The target is a bacterial DNA alkylation repair enzyme.

Target sequence: MQNYLQEIETITSKAGETVPLQRKAFEGGFSFKQLPFDKQLAIWSYIWTNTKVYRAEMFCLYFLEKHIKNKDEMLAAWPTIKLWQDKINRWETSDGISKIYAQLVEYDAALILPTYKKWNTSTNPWHRRQSIVGLLYYSAHRKHYLPFQVLIDLVALLISDHAYYVEKGVGWTLREIGNIYPKEQEGFLFENATKICAYGYSAGTEKWDKKKREKLKQIRKAARGLNRKNSI

Starting minibinder sequence: MTEKEALNLLVSVLKELVVEVQTALKNEDTGVDMYAIKGIFKGSYQLASAGAKRMGDKKALKQAESYAPQMAKLVKAYAKLEARKAAQ

Computed backbone of the complex, before any changes:
Amino acid sequence: MQNYLQEIETITSKAGETVPLQRKAFEGGFSFKQLPFDKQLAIWSYIWTNTKVYRAEMFCLYFLEKHIKNKDEMLAAWPTIKLWQDKINRWETSDGISKIYAQLVEYDAALILPTYKKWNTSTNPWHRRQSIVGLLYYSAHRKHYLPFQVLIDLVALLISDHAYYVEKGVGWTLREIGNIYPKEQEGFLFENATKICAYGYSAGTEKWDKKKREKLKQIRKAARGLNRKNSI
Amino acid sequence: MTEKEALNLLVSVLKELVVEVQTALKNEDTGVDMYAIKGIFKGSYQLASAGAKRMGDKKALKQAESYAPQMAKLVKAYAKLEARKAAQ
């Protein structure tokens, strides 16, 4: 296992600095590329757990991307790769694995969503973020949509979360929900006008017409006026 | 904006939404954005009700509470209009 870790770290260090060059190096191959999926997954999981090199973590995600369209492989991988979330501490790897997790949700929501519900209440903001950005990733990647209420119930618990990357995740997820369910998303934002952080408001209304945005702004301003009892 | 001005604005929003749905029903207009109307109403009602109670403003509270059953009836009537138009 350590020899495979060293091999991958060496490949990433010799490759060029850009994402396209790193992806090209990944496609160039490595000693275990021909092994069956389950044996490769065990090696990549060891690398993921033990590497301190960001680009080696990205190679682990490129491996999952290569297999993302194989439903049976991905569902078999889920018990292993759900644990990869515990190492996430930066947006690049968080978003990279969100692509994988969102496809898993699309394959089998009943299997996957119980873990998201646990992440949604975690003390770790990266888990809370993943419980929502991992629902859709980008809406354009979905062939089938979960019901609006399933998506929005998880978002609703985080709309007043003040952790920086959770706020960003709320905004991103609301925008993507709006691409699928624009009228329902508008209703949710209006209903929750006072609870949504500034970034969630800004990102969630990005595609709204000016009249609707001004109405929501008016309601938010009125809500602040009602809550100023301790203002000096 | 004062606390009283904010409360009055929210109560007026409730009234405006009731009138908007009444007008749509009268005109048989199925182009109204009912998701937005229901969201605005529910959020504004929660704020106005809580604010009026905290301020002890019984007139504003009674007025806001009077709009809720009116909107509930209008939403049902509008859904029937949508169903009838869709069957044509």

All structures and binding effects described here are computed rather than measured.

## Mutant 1: Y35N

Y35N replaces a tyrosine in binder helix 2 that rests against target K183 and E184. In a word, predicted binding is worse than for the starting design, which remains the reference. The mutant has no reliably modelled pose. In this background, the broad ring may supply packing that a small amide cannot.

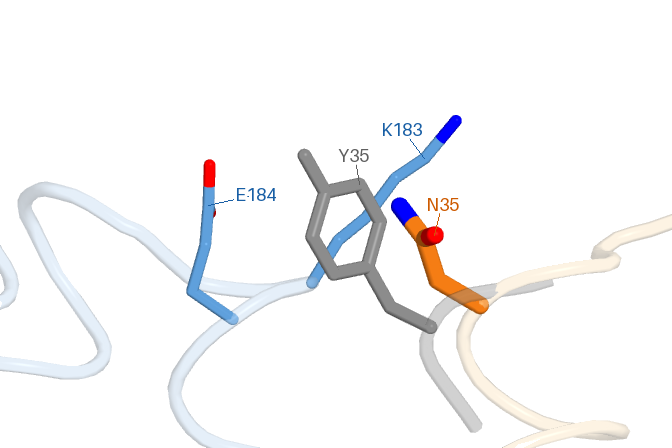
Y35N beside target K183 and E184, with the old side chain in gray, the new one in orange and target residues in blue. Only one of the repeated predictions is pictured each time, with dashes for its possible hydrogen bonds; the text follows the consensus of the predictions, so the two can differ.

## Mutant 2: L7I

L7I alters a leucine in binder helix 1 that only grazes target L226. Computed against the reference, the outcome is negative for binding, and the edit is dropped. The binder cannot be placed with confidence, and so marginal a contact does not explain the loss. Isoleucine's β-branch may suit the helix less well.

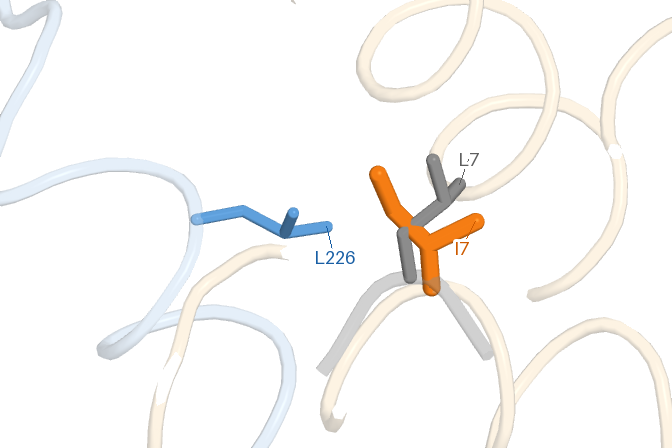
L7I beside target L226.

## Mutant 3: D33Q

D33Q changes a binder loop aspartate that forms a salt bridge with target K212 but lies near the like charge of target E186. The binder with D33Q is a weaker predicted hit than the reference and is set aside. Its bound arrangement is uncertain; the longer side chain may fit this site poorly.

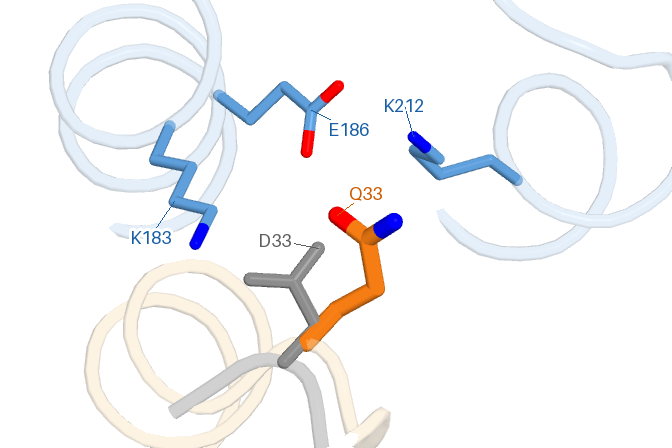
D33Q with target K183, E186 and K212.

## Mutant 4: D33N

D33N converts the same aspartate, near target E186 and K212, to an amide of similar size. When it is applied, binding is expected to strengthen, and this mutant becomes the reference. N33 packs against target K183 and hydrogen-bonds to E186. Turning repulsion into a hydrogen bond apparently outweighs the lost salt bridge, although the glutamine result suggests that the amide must also be short.

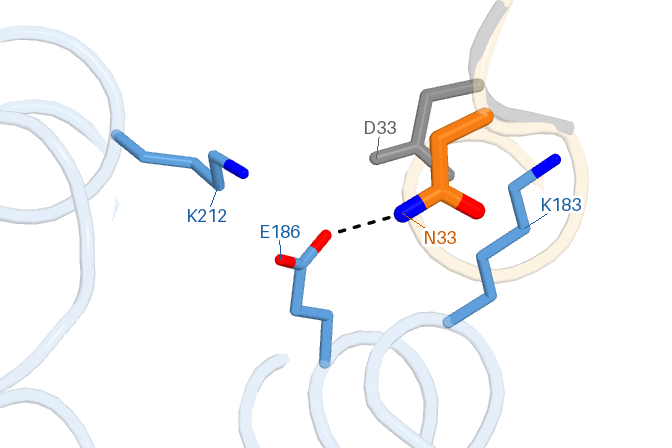
D33N with target K183, E186 and K212.

## Mutant 5: Y35E

Y35E puts an acid in place of the binder ring that lies on target K183 and E184. The mutant's modelled grip is looser than before, so tyrosine stays. No dependable pose emerges, but a carboxylate near E184 could add repulsion while giving up packing surface.

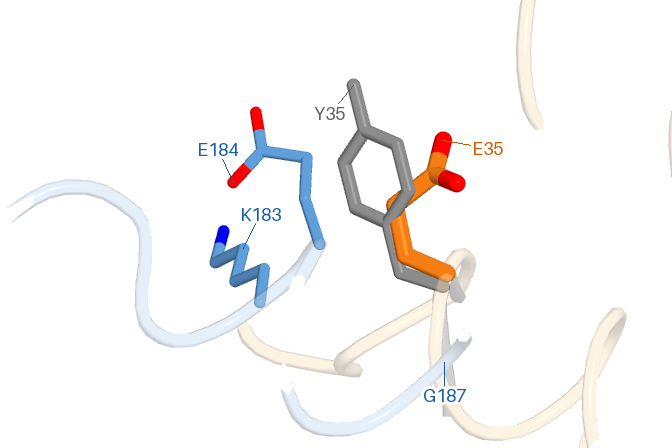
Y35E near target K183, E184 and G187.

## Mutant 6: A6R

A6R enlarges an alanine in binder helix 1 that nestles against target A222, G225 and L226. Introducing it is predicted to lower binding sharply, and alanine is retained. The model settles on no trustworthy complex. The two helices probably approach too closely here to admit a long, charged side chain.

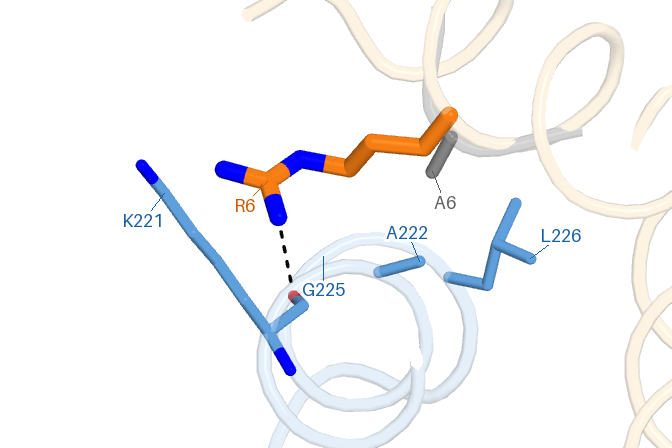
A6R facing target K221, A222, G225 and L226.

## Mutant 7: L9T

L9T makes a residue in binder helix 1 smaller and more polar; in the reference, the leucine only brushes target Q218 and A222. The predicted effect is best summed up as neutral, and the reference stands. T9 touches the same pair just as lightly, suggesting that this position contributes little.

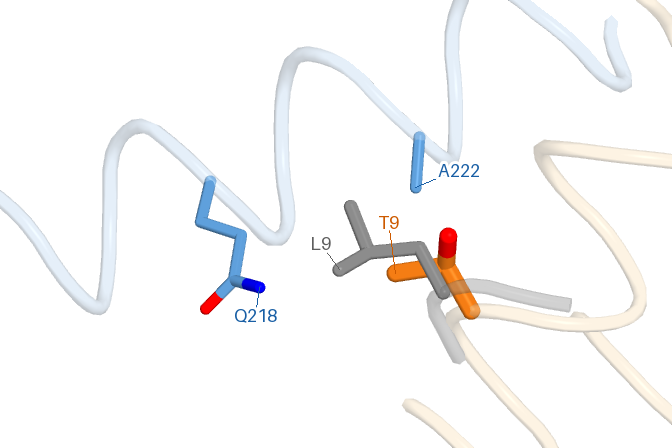
L9T beside target Q218 and A222.

## Mutant 8: E3K

E3K reverses a charge early in binder helix 1, where glutamate leans on target L226. The computed comparison with the reference is positive for binding, and the edit is carried forward with D33N. K3 hydrogen-bonds to the backbone of target R228, packs against target S231 and bonds to that serine through its own backbone. These contacts near the target's C-terminus may account for the gain.

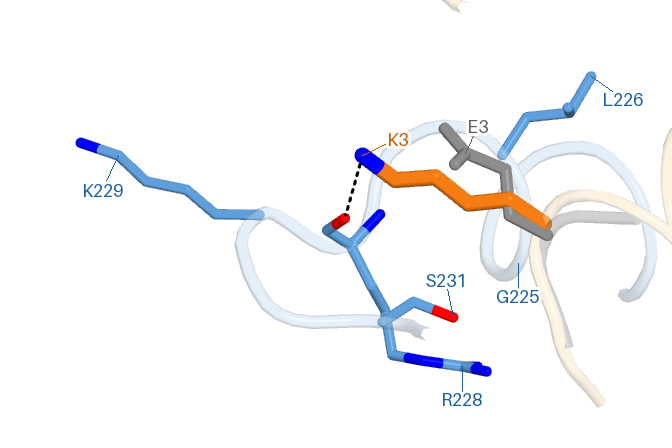
E3K with target G225, L226, R228, K229 and S231.

## Mutant 9: I40A

I40A trims an isoleucine in binder helix 2 that sits against target F190. The resulting binder is a far stronger predicted hit and becomes the reference. A40 still meets F190. Elsewhere, binder V13 gains packing with target I219 and binder N33 bonds to the backbone of target K183, while binder L9 loses its packing with target Q218. The smaller side chain plausibly relieves crowding and lets the binder seat better.

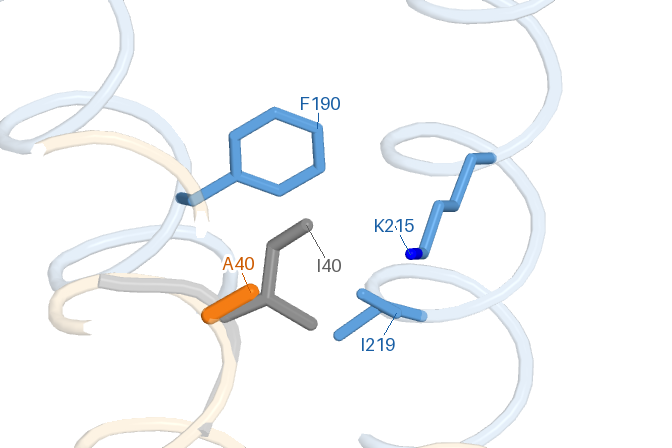
I40A near target F190, K215 and I219.

## Mutant 10: L10F

L10F places a ring in binder helix 1, where leucine contacts target A222 and L226. With this edit, the modelled interaction weakens, so leucine is kept. F10 reaches target I219 and A223 as well, but binder V13 loses I219 and binder L47 loses A223. The ring seems to win its contacts by displacing its neighbours.

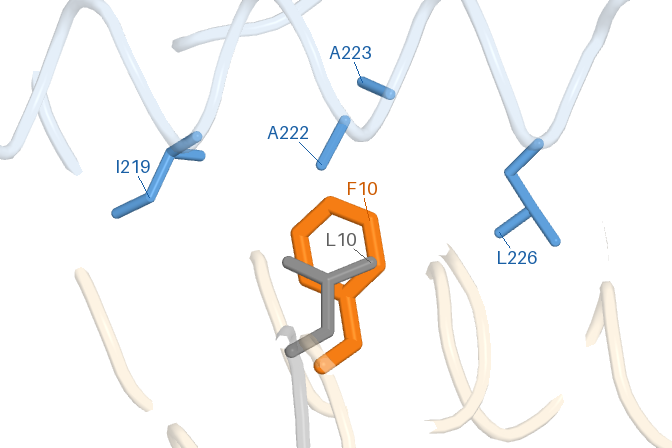
L10F facing target I219, A222, A223 and L226.

## Mutant 11: G43T

G43T adds a side chain in binder helix 2, where glycine scarcely reaches target E191. The predicted grip is tighter than before, and the mutant takes over as the reference. T43 hydrogen-bonds to the backbone of target F190 and E191, and binder L9 regains target Q218. Binder V13 loses its packing with target I219, and binder G39 and R54 lose hydrogen bonds to target E191 and N227, respectively. Anchoring a hydroxyl on the target backbone likely outweighs these losses.

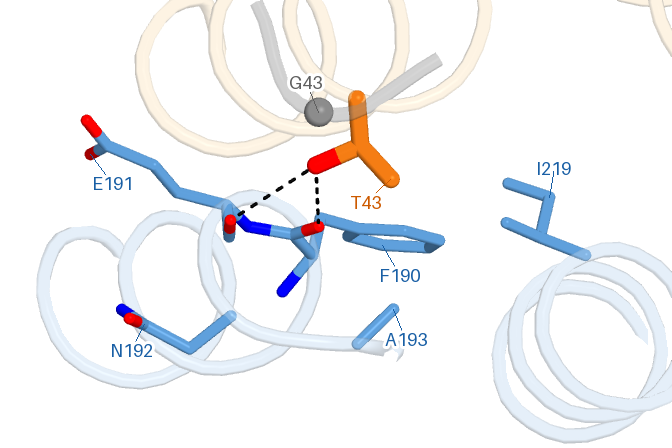
G43T with target F190, E191, N192, A193 and I219.

## Mutant 12: L47Y

L47Y replaces a leucine in binder helix 2 that covers target T194 and A223. Introducing it is expected to leave binding intact, and the reference is unchanged. Y47 keeps both contacts, hydrogen-bonds to T194 and reaches target N227. Binder L7 and L10 gain packing while binder M1 and A6 lose some, so the changes may cancel.

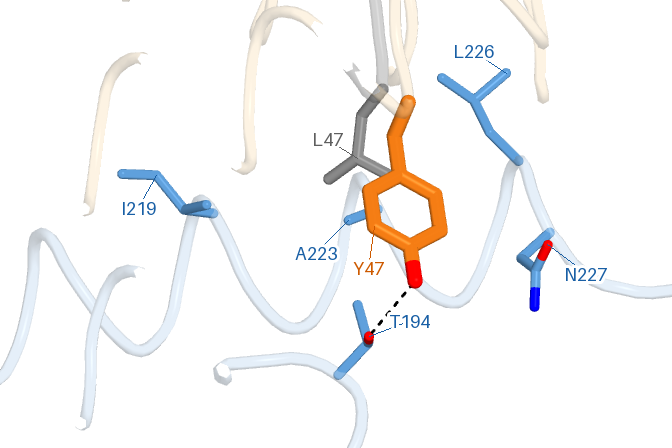
L47Y near target T194, I219, A223, L226 and N227.

## Mutant 13: V13F

V13F enlarges a valine in binder helix 1 that makes only glancing contact with target I219. In a word, the prediction is neutral, and valine stays. F13 spreads across target K215, Q218 and I219. There appears to be room for the ring, but the contacts do not explain why it brings no benefit.

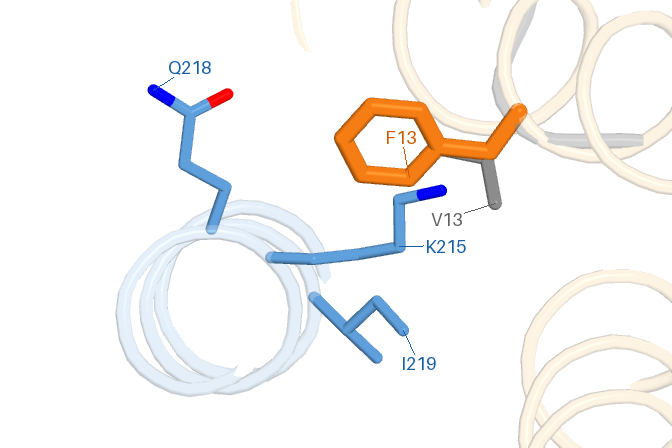
V13F beside target K215, Q218 and I219.

## Mutant 14: M55W

M55W exchanges a methionine in binder helix 2 that just skims target L226. Computed binding is flat relative to the reference, and the edit is not adopted. W55 hydrogen-bonds to the L226 backbone. Binder L7 replaces binder L10 against L226, and binder A6 loses target G225, so shifted packing may offset the new bond.

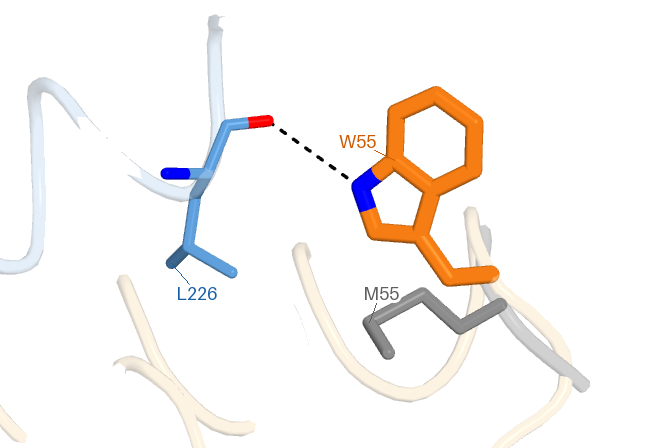
M55W beside target L226.

## Mutant 15: Y35N

Y35N is now made in a reference carrying E3K, D33N, I40A and G43T, where the tyrosine still lies on target K183 and E184. This binder is a comparable predicted hit, and the reference keeps tyrosine. N35 packs against the same pair, and binder E20 gains a salt bridge with target K215. The same edit is unfavorable in the starting design, so the accumulated edits may have reduced reliance on the ring.

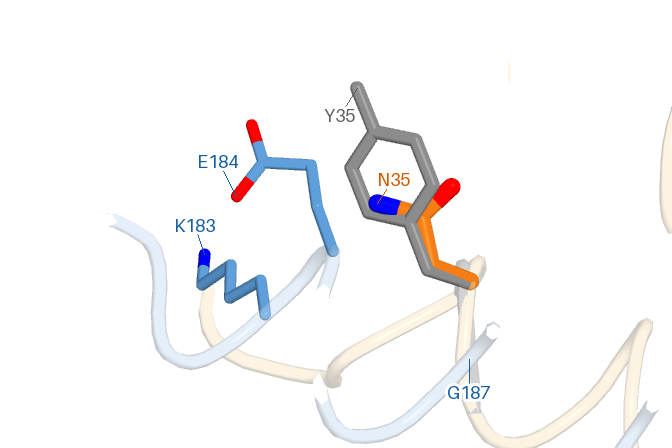
Y35N near target K183, E184 and G187.

## Mutant 16: A36W

A36W puts a large ring in binder helix 2, where alanine abuts target F190. When it is applied, binding is expected to persist about unchanged, and alanine remains. W36 keeps F190 and adds target E186 and K212, while binder V13 picks up target K215. The ring seems to find room, though the added contacts bring no evident advantage.

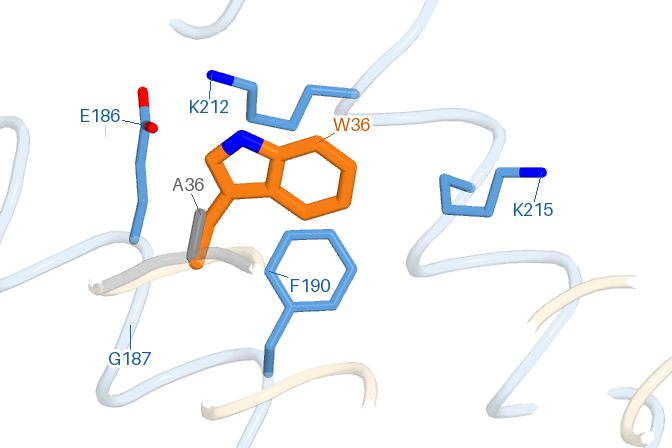
A36W with target E186, G187, F190, K212 and K215.

## Mutant 17: E16D

E16D shortens an acid in binder helix 1 that lightly touches target K215. The modelled grip is no tighter or looser than before, and the edit is left out. D16 has no stable target contact, while binder E20 forms a salt bridge with K215. Position 16 probably matters little, or the nearby acid compensates.

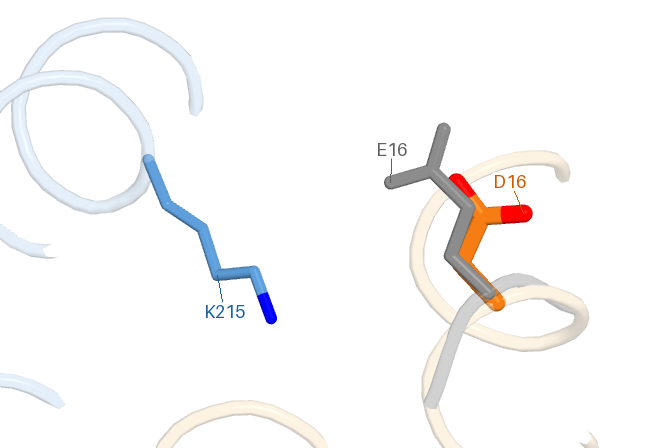
E16D beside target K215.

## Overall design and target preferences

The best design is mutant 11, which combines E3K, D33N, I40A and G43T. Its predicted binding is far better than that of the starting design, and its interface is modelled with confidence.

Final sequence: MTKKEALNLLVSVLKELVVEVQTALKNEDTGVNMYAIKGAFKTSYQLASAGAKRMGDKKALKQAESYAPQMAKLVKAYAKLEARKAAQ

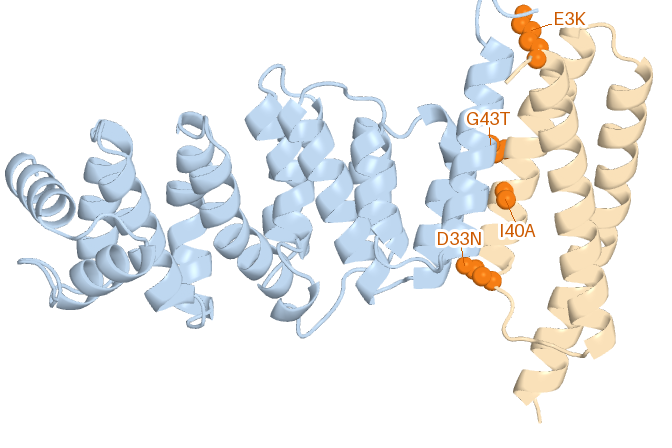
The whole final complex, with the target in pale blue, the binder in pale orange and side chains that differ from the start as orange spheres.

The predictions favor a close fit to two helical stretches of the target. Along target K183 to E191, they favor a short, neutral amide at binder position 33, a small side chain at 40 against F190, and threonine at 43 to bond with the backbone. Binder Y35 and A36 add packing, and binder K42 pairs with target E191. Around target A222 to L226, they favor alanine at binder position 6 and leucine at 7 and 10, with binder M1 and L47 extending the contact. Lysine is preferred to glutamate at position 3, although its new contacts are not evident in the final interface.

The changes to avoid, by these predictions, are above all a long, charged residue at binder position 6, then isoleucine at 40 or 7, phenylalanine at 10, aspartate or glutamine at 33, and glutamate at 35. Asparagine at 35 is tolerated in the improved design but not in the starting one. Aromatic rings at 13, 36, 47 and 55 add contacts without a predicted gain, suggesting that this target rewards matched size and well-placed hydrogen bonds more than bulk.